# Binder design against UPF0102 protein DB30_00396

The target is UPF0102 protein DB30_00396 from Myxococcota.

Target sequence: MSKHDTRKRGRAGEDQAAALLLERGLEILDRNVTCAGAELDLIARDGETIVFVEVRSRADDLRGHPLETIDARKRSRLRRGATGWLVQRDLWERVPVRFDVVTLVGEHIQWLQDAF

Starting minibinder sequence: MMRPLTRRETAERKDFLAWLIEQLEEGNFDLEFFRKYVERLLLRFSPEHRRRARGRFDRIMAGGGKDAEAIRELLEAMMRYLTEDAEEAERRR

This is the structural model for those sequences.
């Protein structure tokens, strides 16, 4: 798999995750944004809750449960990014917040709500 | 009165304050973002730390946010306040 194909698959994976969220009634608010030095994949609204979604579309994620491999540093960066996004919109500590992970391995889709 | 911050919440806020110091030092400081963040964070401090931080914050904003040294010192003080408040909350458990 070439580097060019990897980029195409990454966007396709995010498109699949976005489509899943929309199908389930969430509204997509932002995609692929950098806030407070952290990259945020998808940001959605589920009723009153703002949902930050990390999308993982790795072909070789067969060694363990994908959702258990997001390490503490990555989680801390994602939380910082989320705070930045919320502060910019005057929402921080004013709305419920949730972090989800969507993992795509081939045709398999796992959506873990409230992952961390 | 808000509940005490968890250890994770304390660490997250200290990390964010450290990140703001970095932005200040790199010349990427967004004063309106700083105002919004600090206004909300102050609500989580103990009464005495809140009064101290509020006073310094108000002086910074009244001066137009141009005193980078004062901003840095406030951010550092707020990091210390978060640590001290967390330690006090643990002593009460």
């Amino acid at each position: 798999m070439s580097k060019h194909d990897t980029r195409k698959r990454g966007r396709a994976g995010e498109d699949q995750a976005a489509a899943l969220l929309l199908e389930r009634g969430l509204e997509i608010l932002d995609r692929n944004v950098t806030c407070a030095g952290a990259e945020l994949d998808l940001i959605a609204r589920d009723g009153e809750t703002i949902v930050f979604v990390e999308v993982r579309s790795r072909a070789d994620d067969l060694r363990g449960h994908p959702l258990e491999t997001i390490d503490a540093r990555k989680r801390s960066r994602l939380r910082r990014g989320a705070t930045g996004w919320l502060v910019q919109r005057d929402l921080w500590e004013r709305v419920p917040v949730r972090f989800d992970v969507v993992t795509l391995v081939g045709e398999h889709i796992q959506w873990l709500q409230d992952a961390f | 009165m808000m509940r005490p911050l968890t250890r994770r919440e304390t660490a997250e806020r200290k990390d964010f304050l450290a990140w703001l110091i970095e932005q200040l030092e790199e010349g990427n400081f967004d004063l309106e973002f700083f105002r919004k963040y600090v206004e909300r964070l102050l609500l989580r401090f103990s009464p005495e730390h809140r009064r101290r931080a509020r006073g310094r914050f108000d002086r910074i904003m009244a001066g137009g946010g141009k005193d980078a040294e004062a901003i840095r010192e406030l951010l550092e003080a707020m990091m210390r306040y978060l640590t001290e408040d967390a330690e006090e909350a643990e002593r009460r458990r």

All structures here are computed, so read each effect on binding as a prediction rather than a measurement.

## Helix 1 and its helix 2 neighbours

Design 1. Is binding to the target preserved, improved, or reduced following R13H and D15Y in the binder?

Result: Predicted binding is greatly reduced. In the starting binder's first helix, R13 rests against target W92 and forms a salt bridge with target E93, while D15 pairs with target R80. The variant cannot be placed reliably on the target. Removing two complementary charges may be responsible, but their effects cannot be separated.

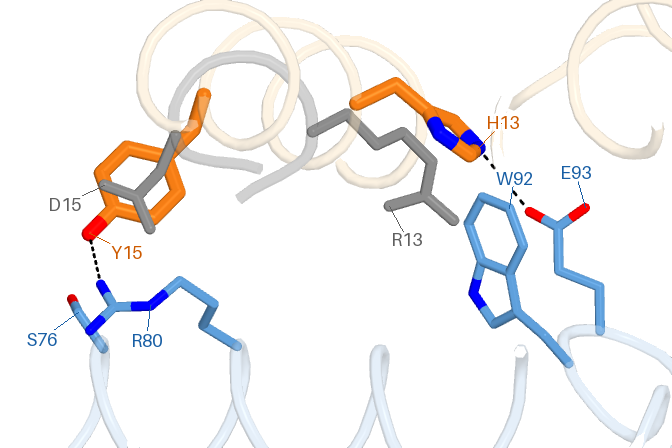
R13H and D15Y near target S76, R80, W92 and E93, with old side chains gray, new ones orange and target residues blue. These views use one predicted model apiece and draw its polar contacts as dashes; the text goes by what most predictions agree on, which may be fewer bonds.

Design 2. What happens to binding in the L41Q variant?

Result: It likely stays put. Leucine and glutamine at this helix 2 position both just graze target W92, so a polar side chain presumably has little hydrophobic contact to spoil. The starting binder remains the best design so far.

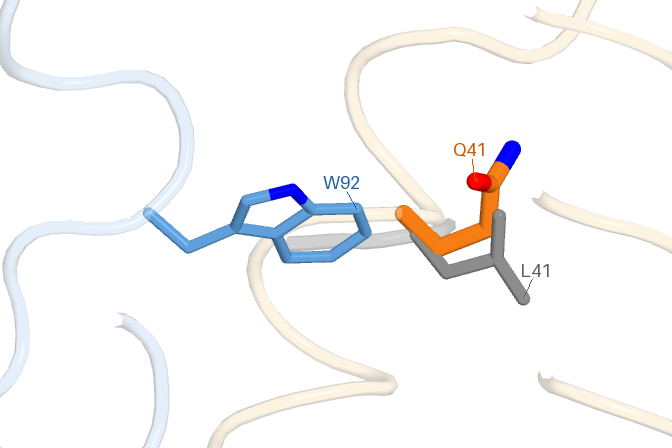
L41Q beside target W92.

Design 3. Is F16Y harmful or helpful?

Result: Harmful, according to the prediction. On helix 1, both rings lie against target A36, R80, T83 and G84, though the variant loses binder R8's packing with target R79. Tyrosine's hydroxyl gains no hydrogen bond to the target and may be costly to accommodate here.

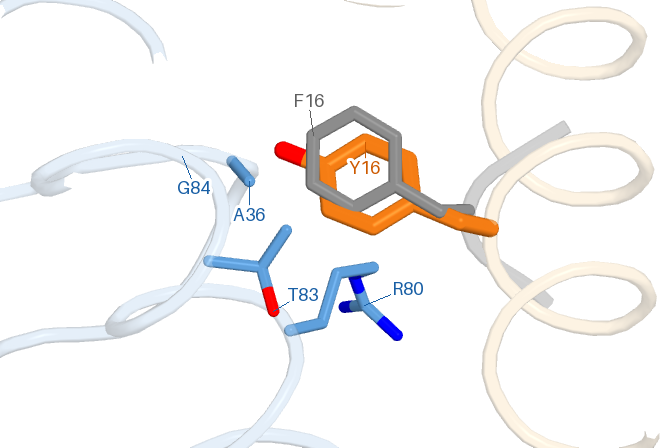
F16Y among target A36, R80, T83 and G84.

Design 4. Which better describes the R8P variant: a stronger binder than the best design so far, or a weaker one?

Result: Neither; it is predicted to bind about equally. R8, early in helix 1, lies against target R79, bringing two positive charges together. Proline makes no lasting contact, while binder L41 settles against target W92. Lost packing and relieved repulsion may roughly cancel.

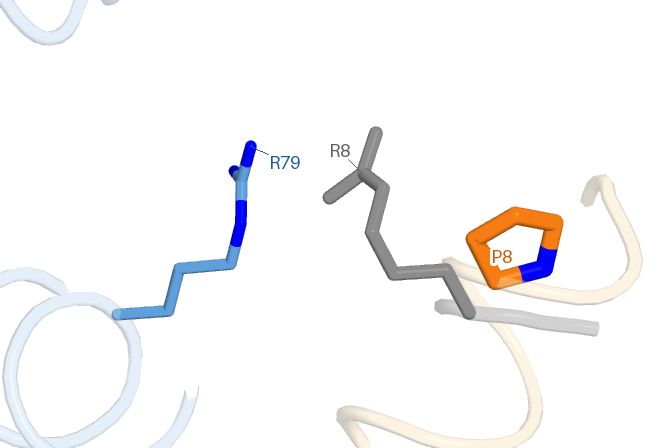
R8P near target R79.

Design 5. Choose one label for E12S with R40P: beneficial, detrimental, or neutral.

Result: Strongly detrimental in the model. E12 on helix 1 packs and forms a salt bridge with target R79, whereas serine only brushes target W92 and E93. R40 on helix 2 lies against target W92 and R94, and proline loses both contacts.

The binder shifts, its F16 reaching target V87 and W92 and its D15 parting from target R80. Proline may distort the helix, but the lost charge pairing could matter too.

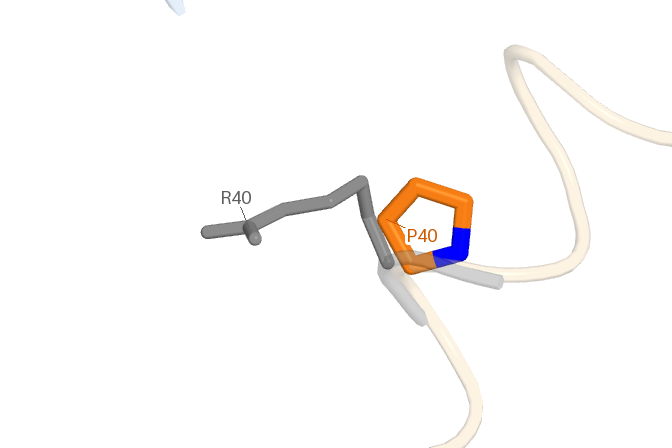
R40P, with the old binder laid onto the new pose and no target residue close enough to draw.

Design 6. How do E12F and Y37R alter the way the binder recognises the target?

Result: Predicted recognition worsens sharply. Binder E12 pairs with target R79, and Y37 on helix 2 covers target T83, V87 and W92. The variant has no dependable binding pose. Removing an acid and putting a charge against a largely nonpolar patch are both plausible causes.

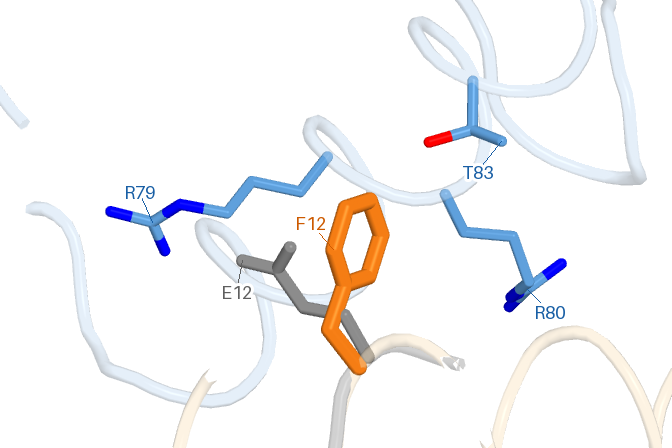
E12F near target R79, R80 and T83, with the variant laid onto the earlier design's pose.

## The surface around target R79, R80 and V87

Design 7. Is binding preserved, improved, or reduced following E12D and Y37F?

Result: Improved, the model predicts. The shorter acid D12 still lies against target R79, and F37 keeps tyrosine's contacts with target V87 and W92. The salt bridge to R79 and the ring's contact with target T83 are missing here, though both appear in other models of this design.

A ring without a hydroxyl may suit the nonpolar patch better, but neither mutation can be credited alone. Both carry forward in the new best design so far.

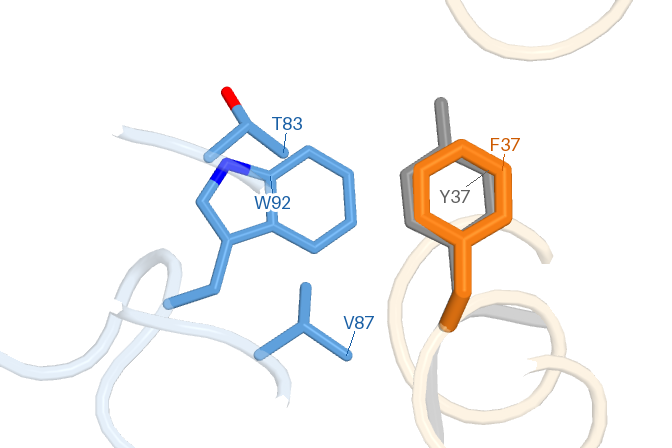
Y37F against target T83, V87 and W92.

Design 8. What happens to binding in the F33L variant?

Result: It is predicted to go up. On helix 2, phenylalanine touches target G84, V87 and Q88, while leucine packs against V87 alone. The contacts do not explain the gain, although a smaller, nonaromatic side chain may fit more easily. F33L joins E12D and Y37F in the best design so far.

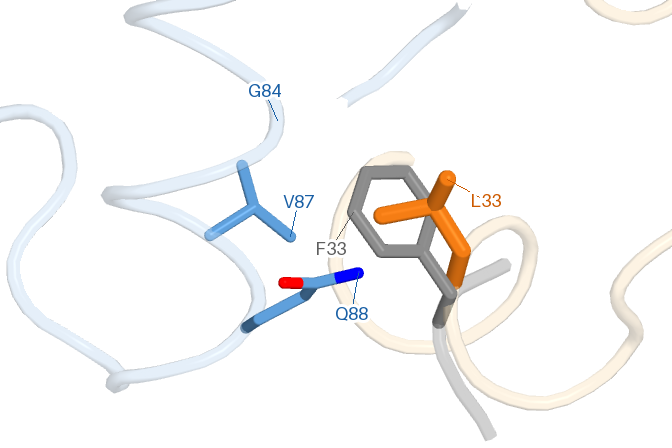
F33L beside target G84, V87 and Q88.

Design 9. Is the combination of D12W and D15Q harmful or helpful?

Result: Very harmful, by the prediction. Tryptophan still lies against target R79 but cannot form aspartate's salt bridge. Glutamine trades the salt bridge with target R80 for a hydrogen bond to target S76. Packing and a neutral hydrogen bond seem poor replacements for two acids facing two arginines, though tryptophan's bulk may also contribute.

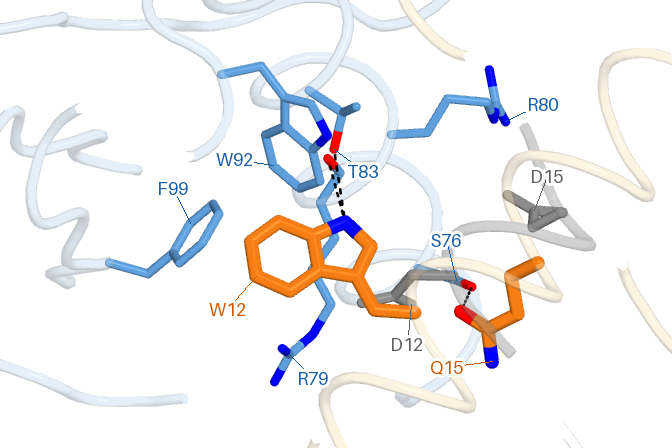
D12W and D15Q with nearby target residues, including S76, R79 and R80.

Design 10. Is the L33M variant a stronger binder than the best design so far, or a weaker one?

Result: Neither; its computed binding is about equivalent. Methionine keeps leucine's contact with target V87 and adds target G84 and Q88. Phenylalanine touches the same residues yet fares worse than leucine, suggesting that side chain shape matters more here than reach. L33 stays.

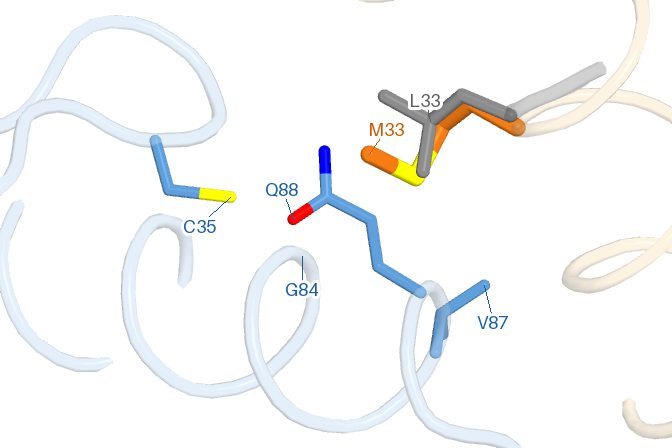
L33M near target C35, G84, V87 and Q88.

## The target loops at A36 and W92

Design 11. Choose one label for R13N: beneficial, detrimental, or neutral.

Result: Neutral in the model. Asparagine keeps arginine's packing against target W92 but gives up the salt bridge with target E93. Meanwhile, binder R40 gains a hydrogen bond to the E93 backbone, and binder L41 meets W92. The salt bridge seems dispensable, so its loss alone probably does not explain design 1.

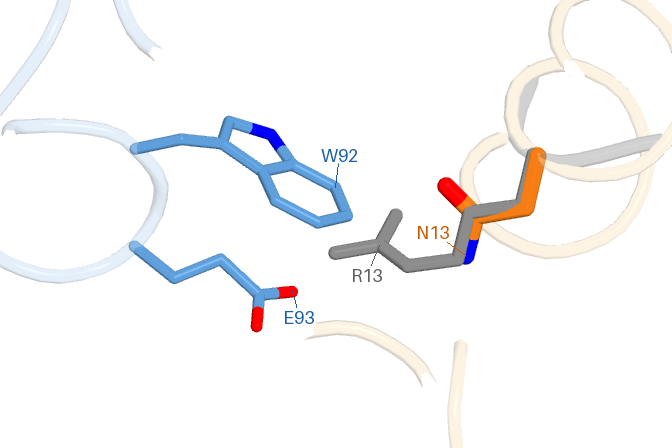
R13N beside target W92 and E93.

Design 12. How do F16S and W19Y alter recognition of the target?

Result: Predicted recognition worsens. Serine only skims target R80 and T83, where phenylalanine packs against both, plus target A36 and G84. Further along helix 1, tyrosine keeps tryptophan's contacts with target A36, G37 and R80 and adds a hydrogen bond to the G37 backbone. The lost packing at position 16 is the likelier cause, though neither mutation is tested alone.

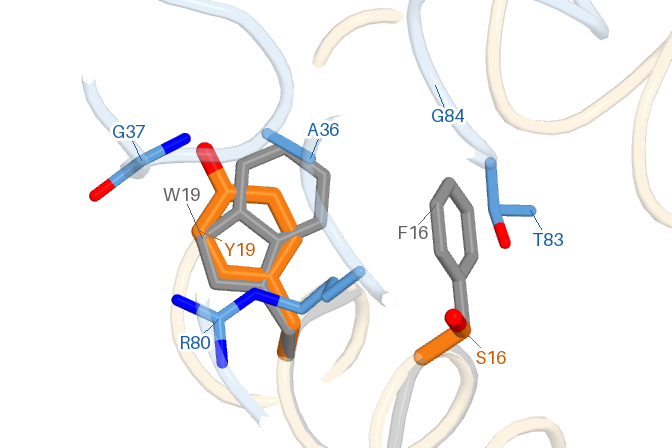
W19Y and F16S among target A36, G37, R80, T83 and G84.

Design 13. Is binding preserved, improved, or reduced following R44E?

Result: Preserved, as modelled. R44 on helix 2 packs and forms a salt bridge with target E93, whereas glutamate puts a like charge nearby. Tolerance of this reversal suggests that the pair contributes little, perhaps because water screens the charges. R44 stays.

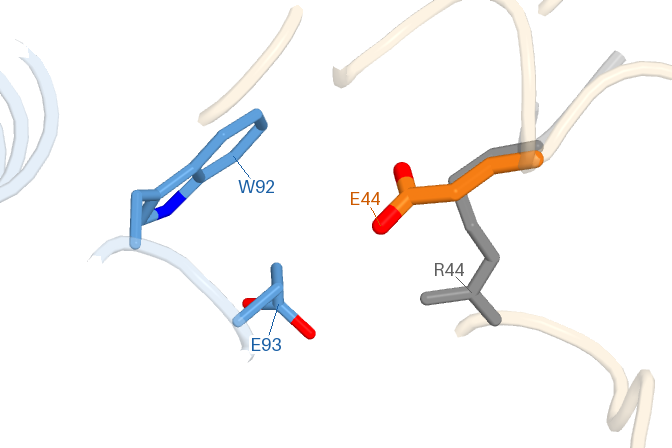
R44E near target W92 and E93.

Design 14. What happens to binding in the variant with L33V and R40K?

Result: It is expected to stay put. Valine, shorter than leucine, only grazes target V87 and Q88. Lysine keeps arginine's packing against target W92 and no longer packs on target R94, though the two positive charges remain close.

Elsewhere, binder K36 gains packing with target D90, and binder R44 loses packing with target E93. Both mutations conserve the residue's chemistry, which may explain the tolerance. Neither is kept.

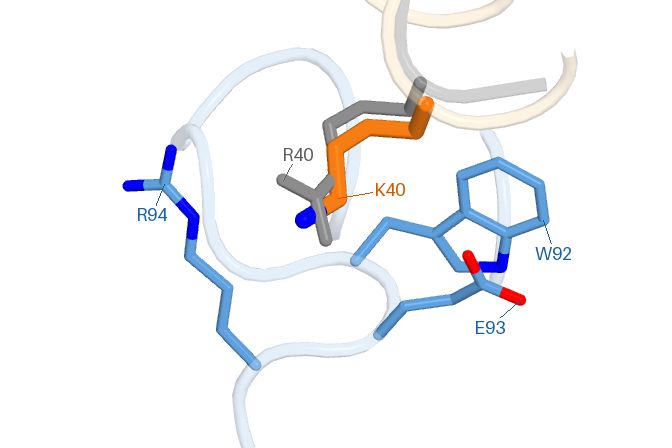
R40K beside target W92, E93 and R94.

Design 15. Is F16A together with K36S harmful or helpful?

Result: Very harmful to predicted binding. Of phenylalanine's partners, alanine keeps only target R80. Binder K36, on helix 2, lies against target V87, donates a hydrogen bond to the backbone of target Q88 and pairs with target D90. Serine merely brushes V87.

Binder L33 trades target V87 for target A36, and binder R40 takes over the D90 salt bridge, apparently without making up the loss. Either shortened side chain could be responsible.

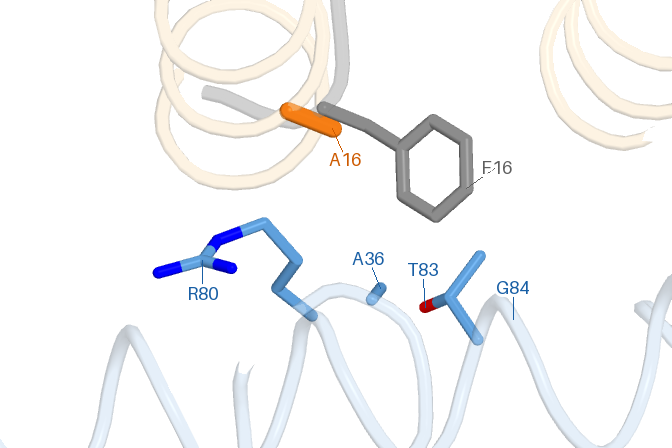
F16A among target A36, R80, T83 and G84.

## Helix 1 against target R80 and W92

Design 16. Is the W19E variant a stronger binder than the best design so far, or a weaker one?

Result: Neither; predicted binding is about the same. Glutamate loses tryptophan's contact with target G37, but still lies against target A36 and R80 and adds a salt bridge to R80. Binder R40 also pairs with target E93. The new charge pairing may offset the missing ring. W19 stays.

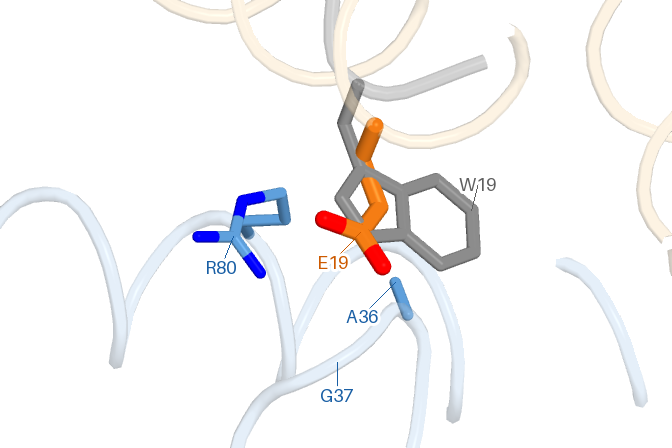
W19E beside target A36, G37 and R80.

Design 17. Choose one label for R13K: beneficial, detrimental, or neutral.

Result: Neutral, as computed. Lysine reproduces arginine's packing against target W92 and its salt bridge with target E93. Binder L41 gains packing with W92, while binder R44 loses it with E93. Arginine, lysine and asparagine all touch W92 and fare alike, suggesting that this position needs no particular charge.

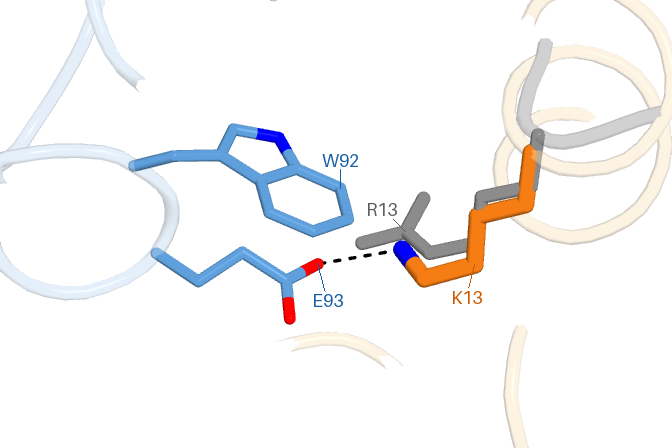
R13K beside target W92 and E93.

Design 18. How does W19I alter the way the binder recognises the target?

Result: Modelled recognition worsens greatly. Isoleucine touches only target R80, losing tryptophan's contacts with target A36 and G37. The salt bridges from binder D12 and D15 to target R79 and R80 also disappear, despite small contact gains on helix 2.

Glutamate is tolerated here, so hydrophobicity alone is evidently not what counts. Short, branched isoleucine neither reaches A36 nor offers R80 a charge, which may unsettle the neighbouring acids.

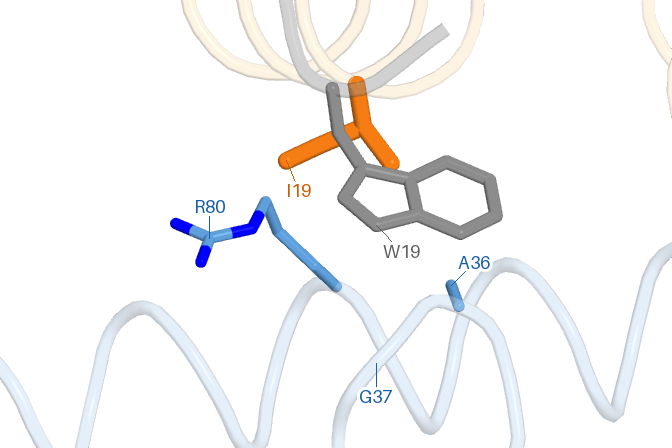
W19I near target A36, G37 and R80.

Design 19. Is binding preserved, improved, or reduced following F16W and L41F?

Result: Greatly reduced in the prediction. Tryptophan keeps phenylalanine's contacts with target A36, R80, T83 and G84 and adds a hydrogen bond to the R80 backbone. F41, like leucine, hardly reaches target W92.

However, binder L33, K36 and F37 lose their respective interactions with target V87, D90 and T83, and binder E9 approaches the like-charged target E93. The larger ring at position 16 may displace helix 2, though L41F could contribute.

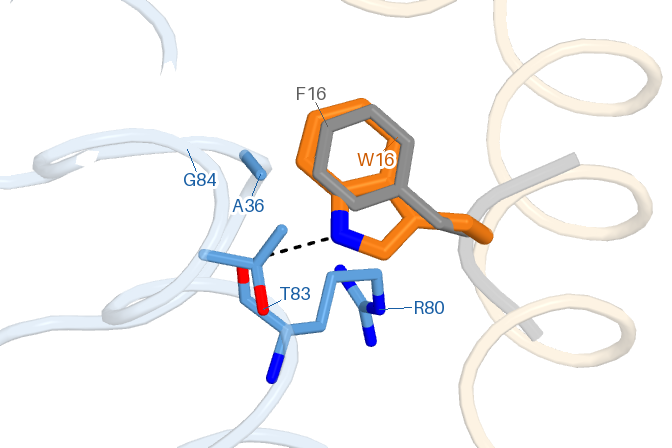
F16W among target A36, R80, T83 and G84.

## What this target wants from a binder

The best design overall is design 8, which carries E12D, F33L and Y37F and is predicted to bind better than the starting binder, with a confidently modelled interface.

Final sequence: MMRPLTRRETADRKDFLAWLIEQLEEGNFDLELFRKFVERLLLRFSPEHRRRARGRFDRIMAGGGKDAEAIRELLEAMMRYLTEDAEEAERRR

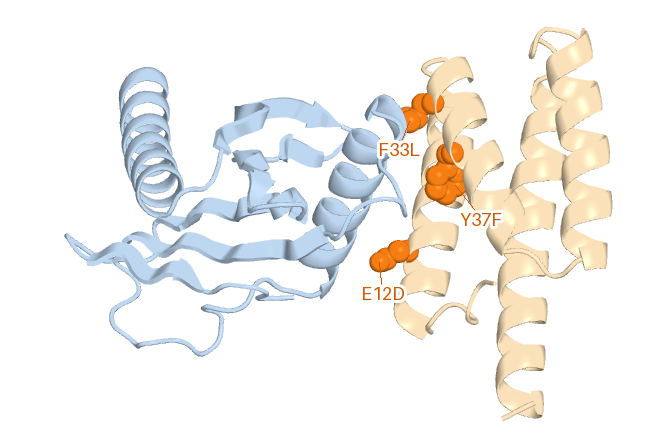
The final complex, with the target pale blue, the binder pale orange and side chains that differ from the start shown as orange spheres.

The predictions favor phenylalanine at binder position 16, against target A36, R80, T83 and G84. Every design replacing it fares worse, although only tyrosine is tested alone. Position 19 appears to need a side chain that reaches target A36 as well as R80, with tryptophan and glutamate both serving. Acids at binder positions 12 and 15 suit target R79 and R80, judging from paired mutations.

On helix 2, the models favor a nonaromatic hydrophobic residue such as leucine or methionine at 33 and phenylalanine at 37, both meeting target V87. Lysine at 36 reaches target Q88 and D90, and arginine or lysine at 40 can lie along target W92. Binder positions 8, 13, 41 and 44 each tolerate a substantial change, and individual salt bridges to target E93 seem optional.

The predictions argue against resizing F16, placing isoleucine at 19, or removing the acids at 12 and 15. Arginine at 37, proline at 40 and serine at 36 are also suspect, though each appears only alongside another mutation. Throughout, additional contacts do not guarantee stronger predicted binding.